Engineer: What is the target?

Analyst: A bacterial Toll/interleukin-1 receptor domain-containing protein, possibly just one domain of it. The site mixes exposed aromatic side chains with many acidic ones, across helices and loops.

Engineer: The target sequence is MKKVFISYAHRDESYKDELKTHLKSLERRAKIKIWDDRAIDAGDEWHDEIMNALEDADIILMLISNYFIDSDFIWDKELKRALERHEAKTARVIPIIIRPCDWYDLPFGKLQAVPRNGEAISTWDNPDEAYLFIAQQINRLLTP

The starting design, a 63-residue minibinder, is MTKSERMKKAYEEMVAYIAENYPDDEEAREGLELWKNKKERRHAGQILYDFLKRQGGEFDLNR

Predicted starting complex, target first:
């Protein structure tokens, strides 16, 4: 079972929720476990719980938008560490393009983005097909 | 004091600083309101951290 962390800007929470819905089959089949940032009971320990989940993850999904790119919190607390783990091969980082934005020249721009060809979810005629593509790509990473 | 305890205290101080110095700012108010709910702390923390960084503030979260 692979542990999944989702890095996303707060304004993009609806995309995170929709993605979790499309990954539900993999979760029910015990192939993945997605860390639930809404189930934090610690209150004051919230930052430690985020950082522990990021360090414990096998797969790190990044929901890319201008809100994501503009967040110093994400850059300082999540993205830098995620990329370090990717380069060290201790986690797999997957950029998911949710909205059109200028991401190709950023540090994660050389990574293989999803959905197909890095086309933003928001530009697909049927966003369910984009989420299905993403779920299929994640499932392929789980196959020996 | 552990690194975890320092970071927790730093966020508490950040919240208090923003409440005192930016009481009328709409984005600050949004983050401070969310901070009251333990389940919203990830979002509130992100909002407030980003807000303070944009101010070019004198406040140092990593002290």
């Amino acid at each position: 079972m692979k542990k999944v962390f989702i890095s996303y800007a707060h304004r993009d929470e609806s995309y995170k929720d929709e993605l979790k819905t499309h990954l539900k089959s993999l979760e029910r089949r015990a192939k993945i476990k997605i860390w639930d940032d809404r189930a934090i009971d610690a209150g004051d320990e919230w930052h430690d719980e985020i950082m522990n989940a990021l360090e414990d993850a096998d797969i790190i999904l990044m929901l890319i938008s201008n809100y994501f790119i503009d967040s110093d919190f994400i850059w300082d607390k999540e993205l830098k560490r995620a990329l370090e783990r990717h380069e060290a091969k201790t986690a797999r980082v997957i950029p998911i393009i949710i909205r059109p934005c200028d991401w190709y020249d950023l540090p994660f721009g050389k990574l293989q983005a999803v959905p197909r060809n890095g086309e933003a979810i928001s530009t697909w005629d049927n966003p369910d097909e984009a989420y299905l593509f993403i779920a299929q790509q994640i499932n392929r990473l789980l196959t020996p | 004091m552990t690194k975890s305890e320092r970071m927790k205290k730093a966020y508490e101080e950040m919240v208090a600083y923003i409440a005192e110095n930016y009481p009328d700012d709409e984005e600050a108010r949004e983050g401070l309101e969310l901070w009251k709910n333990k389940k919203e702390r990830r979002h509130a923390g992100q909002i407030l951290y980003d807000f303070l960084k944009r101010q070019g503030g004198e406040f140092d979260l990593n002290r």

How do they meet?

Analyst: The binder's third helix lies along target His10, Arg38 and Phe73, and its first helix reaches target Trp46 and His47. All structures and binding outcomes here are computed, not measured.

Engineer: Each step edits the binder and is compared with the best design so far, the reference. What does Glu30Phe/Arg42Gln/Tyr49Phe do?

Analyst: It ranks far worse, with no reliable binding geometry. Binder Arg42 had salt bridges to target Asp37 and Glu78, and Tyr49 hydrogen-bonded to target Asp76. Losing that charge and hydroxyl may matter more than changing peripheral Glu30, but the edits aren't separated.

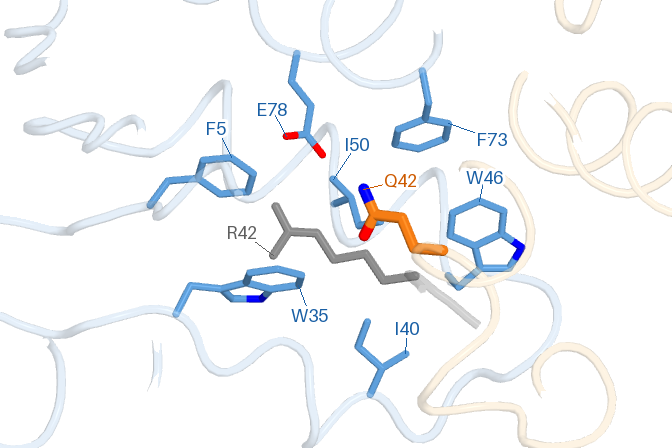
Arg42Gln overlaid on the reference pose near target Ile50, Phe73 and Glu78, with the old side chain gray, the new one orange and target residues blue. In every panel, a dashed line is a polar contact in that particular model; the description keeps to bonds found in a majority of the models.

Engineer: And His43Leu/Asp50Met?

Analyst: This is predicted to be very harmful, and the model cannot place the binder with confidence. His43 hydrogen-bonded to target Tyr8 and Arg38, and Asp50 to target Ser71 and the backbone of Asp72 and Phe73. Greasy replacements cannot reproduce those bonds.

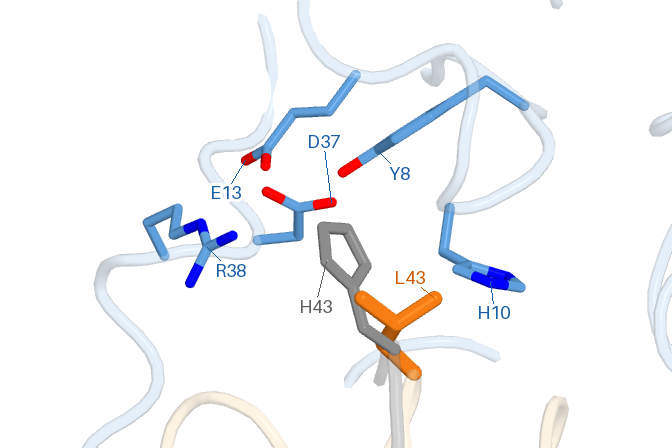
His43Leu overlaid on the reference pose near target Tyr8, His10 and Arg38.

Engineer: What about Glu40Gln/Ile47Ser?

Analyst: It underperforms in silico. Neutral Gln40 gives up the salt bridge to target Arg38, and little Ser47 no longer rests against target His10. Either loss could contribute.

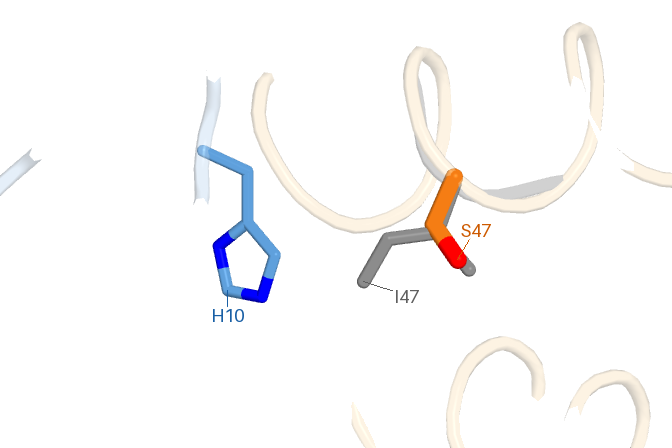
Ile47Ser beside target His10.

Engineer: How does Lys8Ser/Gly45Ser fare?

Analyst: It ranks better and becomes the reference. Ser8 trades lysine's salt bridge with target Asp44 for hydrogen bonds to that residue's backbone and to target His47. Ser45 meets target Trp46 and Phe73, which glycine only grazed. Small side chains may let both helices sit snugly.

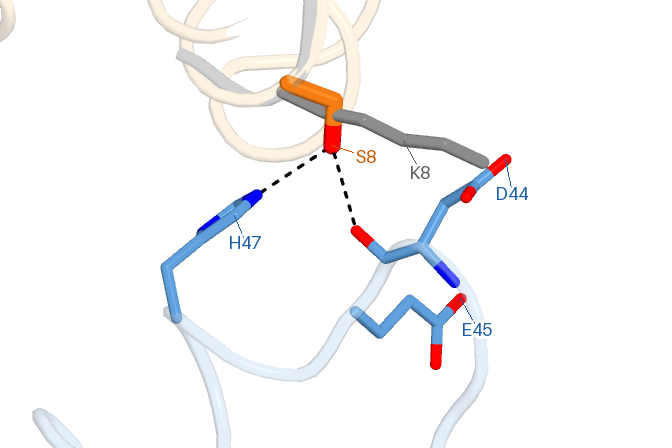
Lys8Ser near target Asp44, Glu45 and His47.

Engineer: Then Glu40Asp/Arg41Leu?

Analyst: The pair is predicted to be deleterious. Asp40 keeps the salt bridge to target Arg38, and Leu41 still leans on target Trp46. Binder His43 loses its hydrogen bond to target Arg38, but the contacts explain little else.

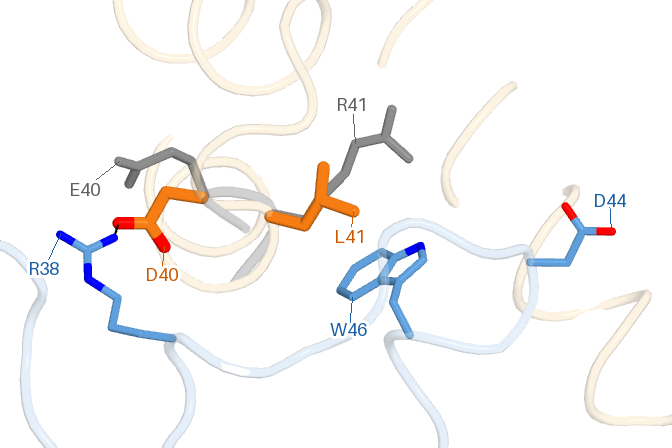
Glu40Asp and Arg41Leu with target Arg38, Asp44 and Trp46.

Engineer: And Arg41Met/Asn62Glu?

Analyst: This is predicted to be neutral, so the reference stays. Met41 preserves the contact with target Trp46, while Glu62 turns a hydrogen bond with target Lys77 into a salt bridge. At least in this pairing, position 41 manages without a charge.

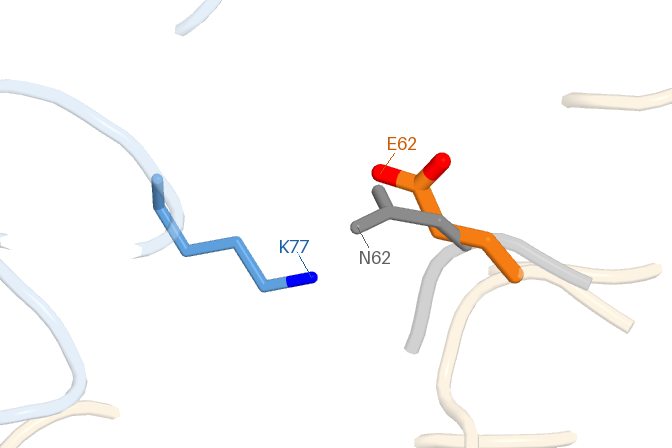
Asn62Glu beside target Lys77.

Engineer: What comes of Ser4Ala/Leu61Val?

Analyst: It ranks worse. Ala4 lacks the hydroxyl that bonded to target Asp48, and shorter Val61 no longer reaches target Phe73. Binder Ser8 also loses a hydrogen bond to target His47, so both ends of the binder may loosen.

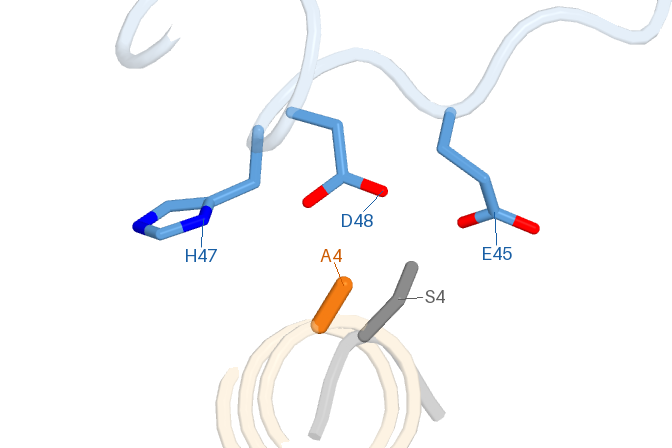
Ser4Ala near target Glu45, His47 and Asp48.

Engineer: How about Gln46Leu/Tyr49Ile?

Analyst: It underperforms badly in silico, leaving no trustworthy pose. Gln46 hydrogen-bonded to the backbone of target His10, and Tyr49 lay over target Phe73 while bonding to Asp76. Neither new side chain can hydrogen-bond, which may be the problem.

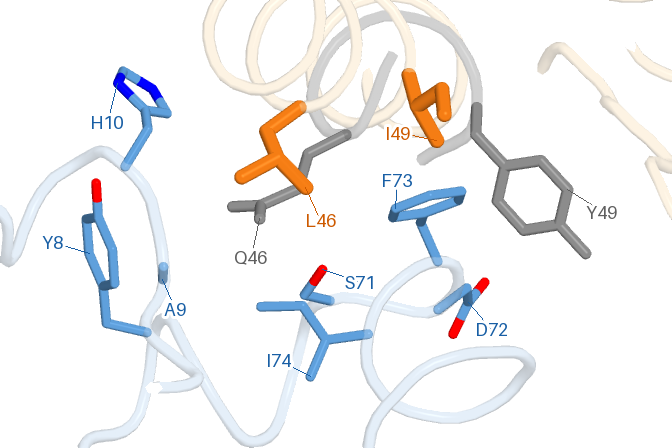
Gln46Leu and Tyr49Ile near target His10, Asp72 and Phe73.

Engineer: And Arg42Met/Gln46His?

Analyst: The prediction is strongly deleterious, again without a dependable pose. Methionine cannot replace arginine's salt bridges to target Asp37 and Glu78, and histidine may not reach the target's His10 backbone as glutamine did. Both replacements of Arg42 fare badly, though neither comes alone.

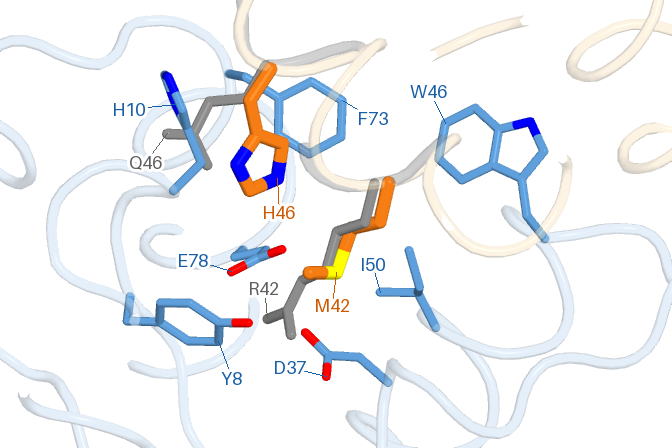
Arg42Met and Gln46His among target Tyr8, His10, Asp37 and Glu78.

Engineer: What does Met7Glu/His43Phe do?

Analyst: It outperforms the reference in silico and replaces it. Glu7 stays against target His47 and gains a salt bridge to target Lys77, despite approaching the like-charged Asp48. Phe43 gives up histidine's hydrogen bonds but nestles against target Tyr8, His10 and Asp37. A flat ring may matter more there than those bonds.

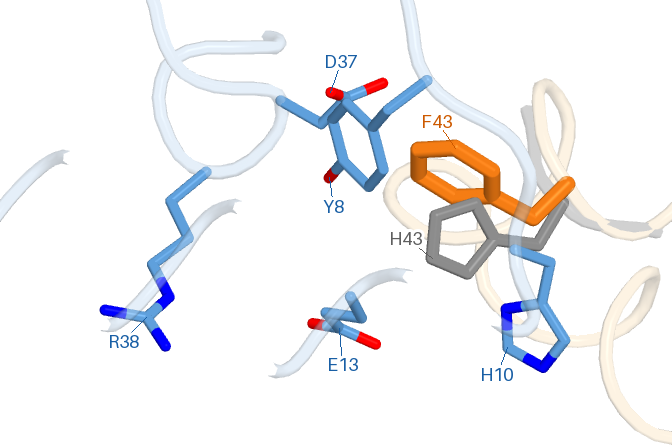
His43Phe among target Tyr8, His10, Asp37 and Arg38.

Engineer: And Glu7Leu/Glu30Met/Lys39Glu?

Analyst: That ranks much worse. Leu7 keeps touching target His47 but forfeits the Lys77 salt bridge. Glu39 loses lysine's hydrogen bond to the backbone of target Arg38 and brings negative charge toward target Asp37, which may repel it. Position 30 has little contact either way.

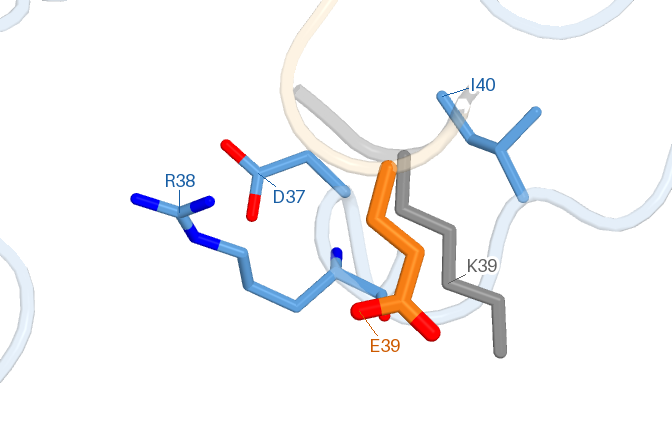
Lys39Glu near target Asp37, Arg38 and Ile40.

Engineer: What about Phe43His/Ser45Ala?

Analyst: It is predicted to be harmful. His43 recovers its hydrogen bonds to target Tyr8 and Arg38, and Ala45 touches target Trp46 as well as Phe73. That fits a preference for phenylalanine at 43, although losing the serine could also be responsible.

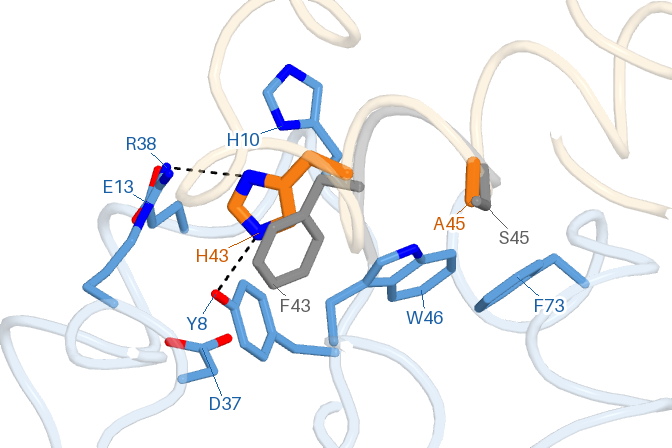
Phe43His and Ser45Ala with target Tyr8, Arg38, Trp46 and Phe73.

Engineer: And Tyr49Ile/Leu61Tyr?

Analyst: This underperforms by a wide margin in silico. Ile49 retains target Phe73 but loses Asp72 and the hydrogen bond to Asp76. Tyr61 leaves target Phe73 for Asp76 and Lys77. Every replacement of Tyr49 so far removes its hydroxyl and fares badly, always alongside other edits.

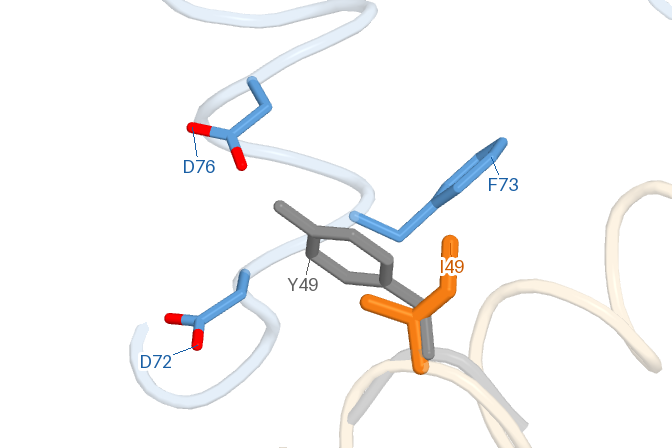
Tyr49Ile near target Asp72, Phe73 and Asp76.

Engineer: How does Ile18Ala/Glu40Asp/Gln46Glu fare?

Analyst: It is predicted to be beneficial and becomes the reference. Glu46 keeps the bond to target His10's backbone and adds one to its side chain, a plausible partner for a carboxylate. Asp40 restores the salt bridge to target Arg38, which had lapsed. Position 18 is off the interface. No single edit can take the credit, and Glu40Asp also appeared in a pair that ranked worse.

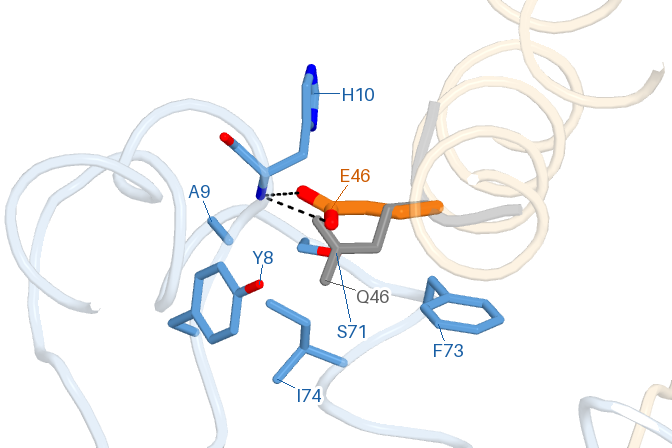
Gln46Glu near target Ala9, His10 and Phe73.

Engineer: Then Phe43Ala/Asp50Val?

Analyst: It ranks worse. Of the ring's contacts with target Tyr8, His10, Glu13 and Arg38, Ala43 keeps only His10. Val50 touches target Ser71 but loses the hydrogen bonds to it and the neighbouring backbone. Removing a like charge beside target Asp72 apparently doesn't compensate.

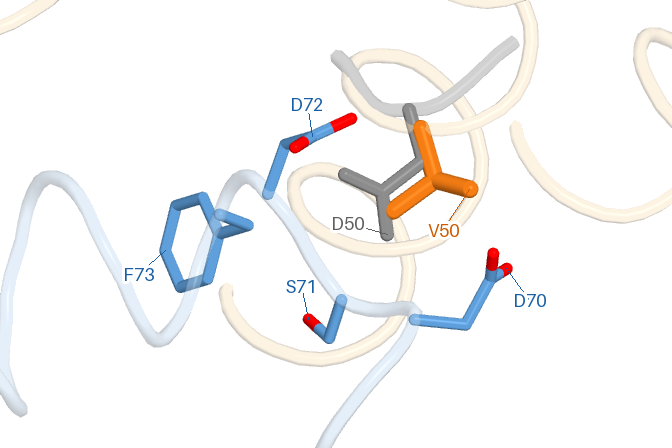
Asp50Val beside target Ser71, Asp72 and Phe73.

Engineer: And Ser8His/Leu61Tyr?

Analyst: The pair is predicted to be highly deleterious. Ser8 hydrogen-bonded to target Glu45 and His47, whereas His8 only skims them, perhaps because it is too bulky. Tyr61 again abandons target Phe73, settling against Lys77.

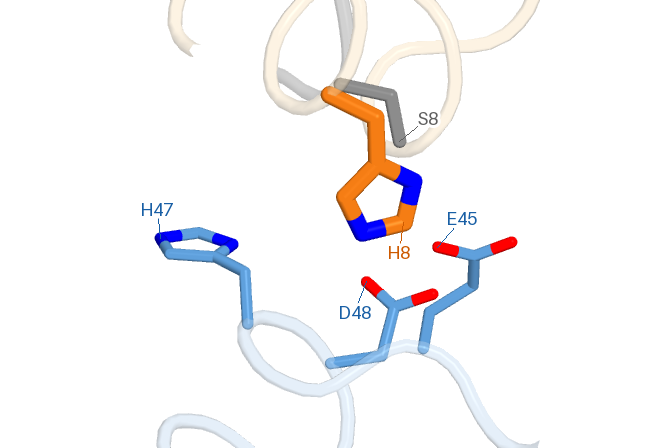
Ser8His near target Glu45, His47 and Asp48.

Engineer: What about Tyr11Leu/Arg41Ile?

Analyst: It ranks far worse. Leu11 still meets target Trp46 and His47 but misses Phe73, and binder Ser8 loses its hydrogen bonds. Ile41 stays against target Trp46 and also touches Ala42. Tyrosine's reach may matter, or branched side chains may fit position 41 poorly, since leucine also accompanied a decline and methionine did not.

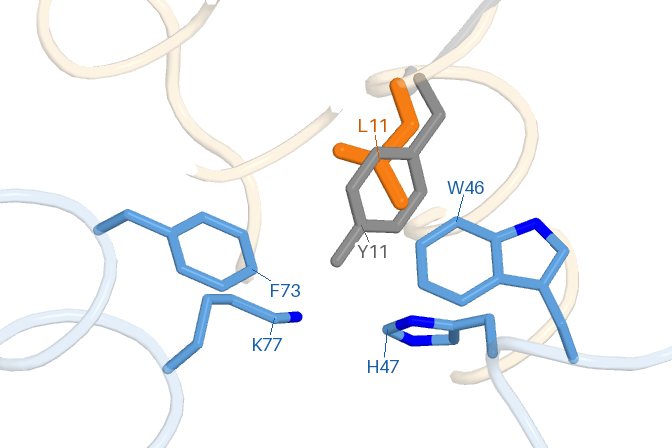
Tyr11Leu among target Trp46, His47 and Phe73.

Engineer: Which design is best overall?

Analyst: The one carrying Lys8Ser/Gly45Ser, Met7Glu/His43Phe and Ile18Ala/Glu40Asp/Gln46Glu. It ranks far better than the start, with a confidently predicted interface.

Its sequence is MTKSERESKAYEEMVAYAAENYPDDEEAREGLELWKNKKDRRFASEILYDFLKRQGGEFDLNR

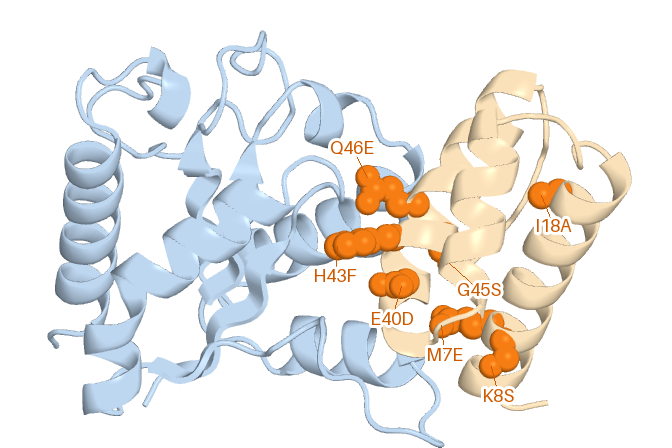
The final complex, with the target pale blue, the binder pale orange and side chains that differ from the start as orange spheres.

Engineer: What does this target want from a binder?

Analyst: With the caution that edits always come in groups, the predictions favor a third helix that combines rings with well-placed polar groups. That means binder Arg42 for target Glu78, Phe43 against target Tyr8 and His10, Glu46 bonding to target His10, Tyr49 for target Phe73 and Asp76, and Asp50 at the target's Ser71 loop. Binder Lys39 and an acid at 40 suit target Arg38.

Around that core, they favor small hydroxyl side chains at binder positions 4, 8 and 45, Glu7 toward target Lys77, and Tyr11 and Leu61 against target Phe73. They disfavor bulk at 8, branching at 41, valine or tyrosine at 61, and replacing the polar groups at 42, 46, 49 and 50 with purely hydrophobic side chains.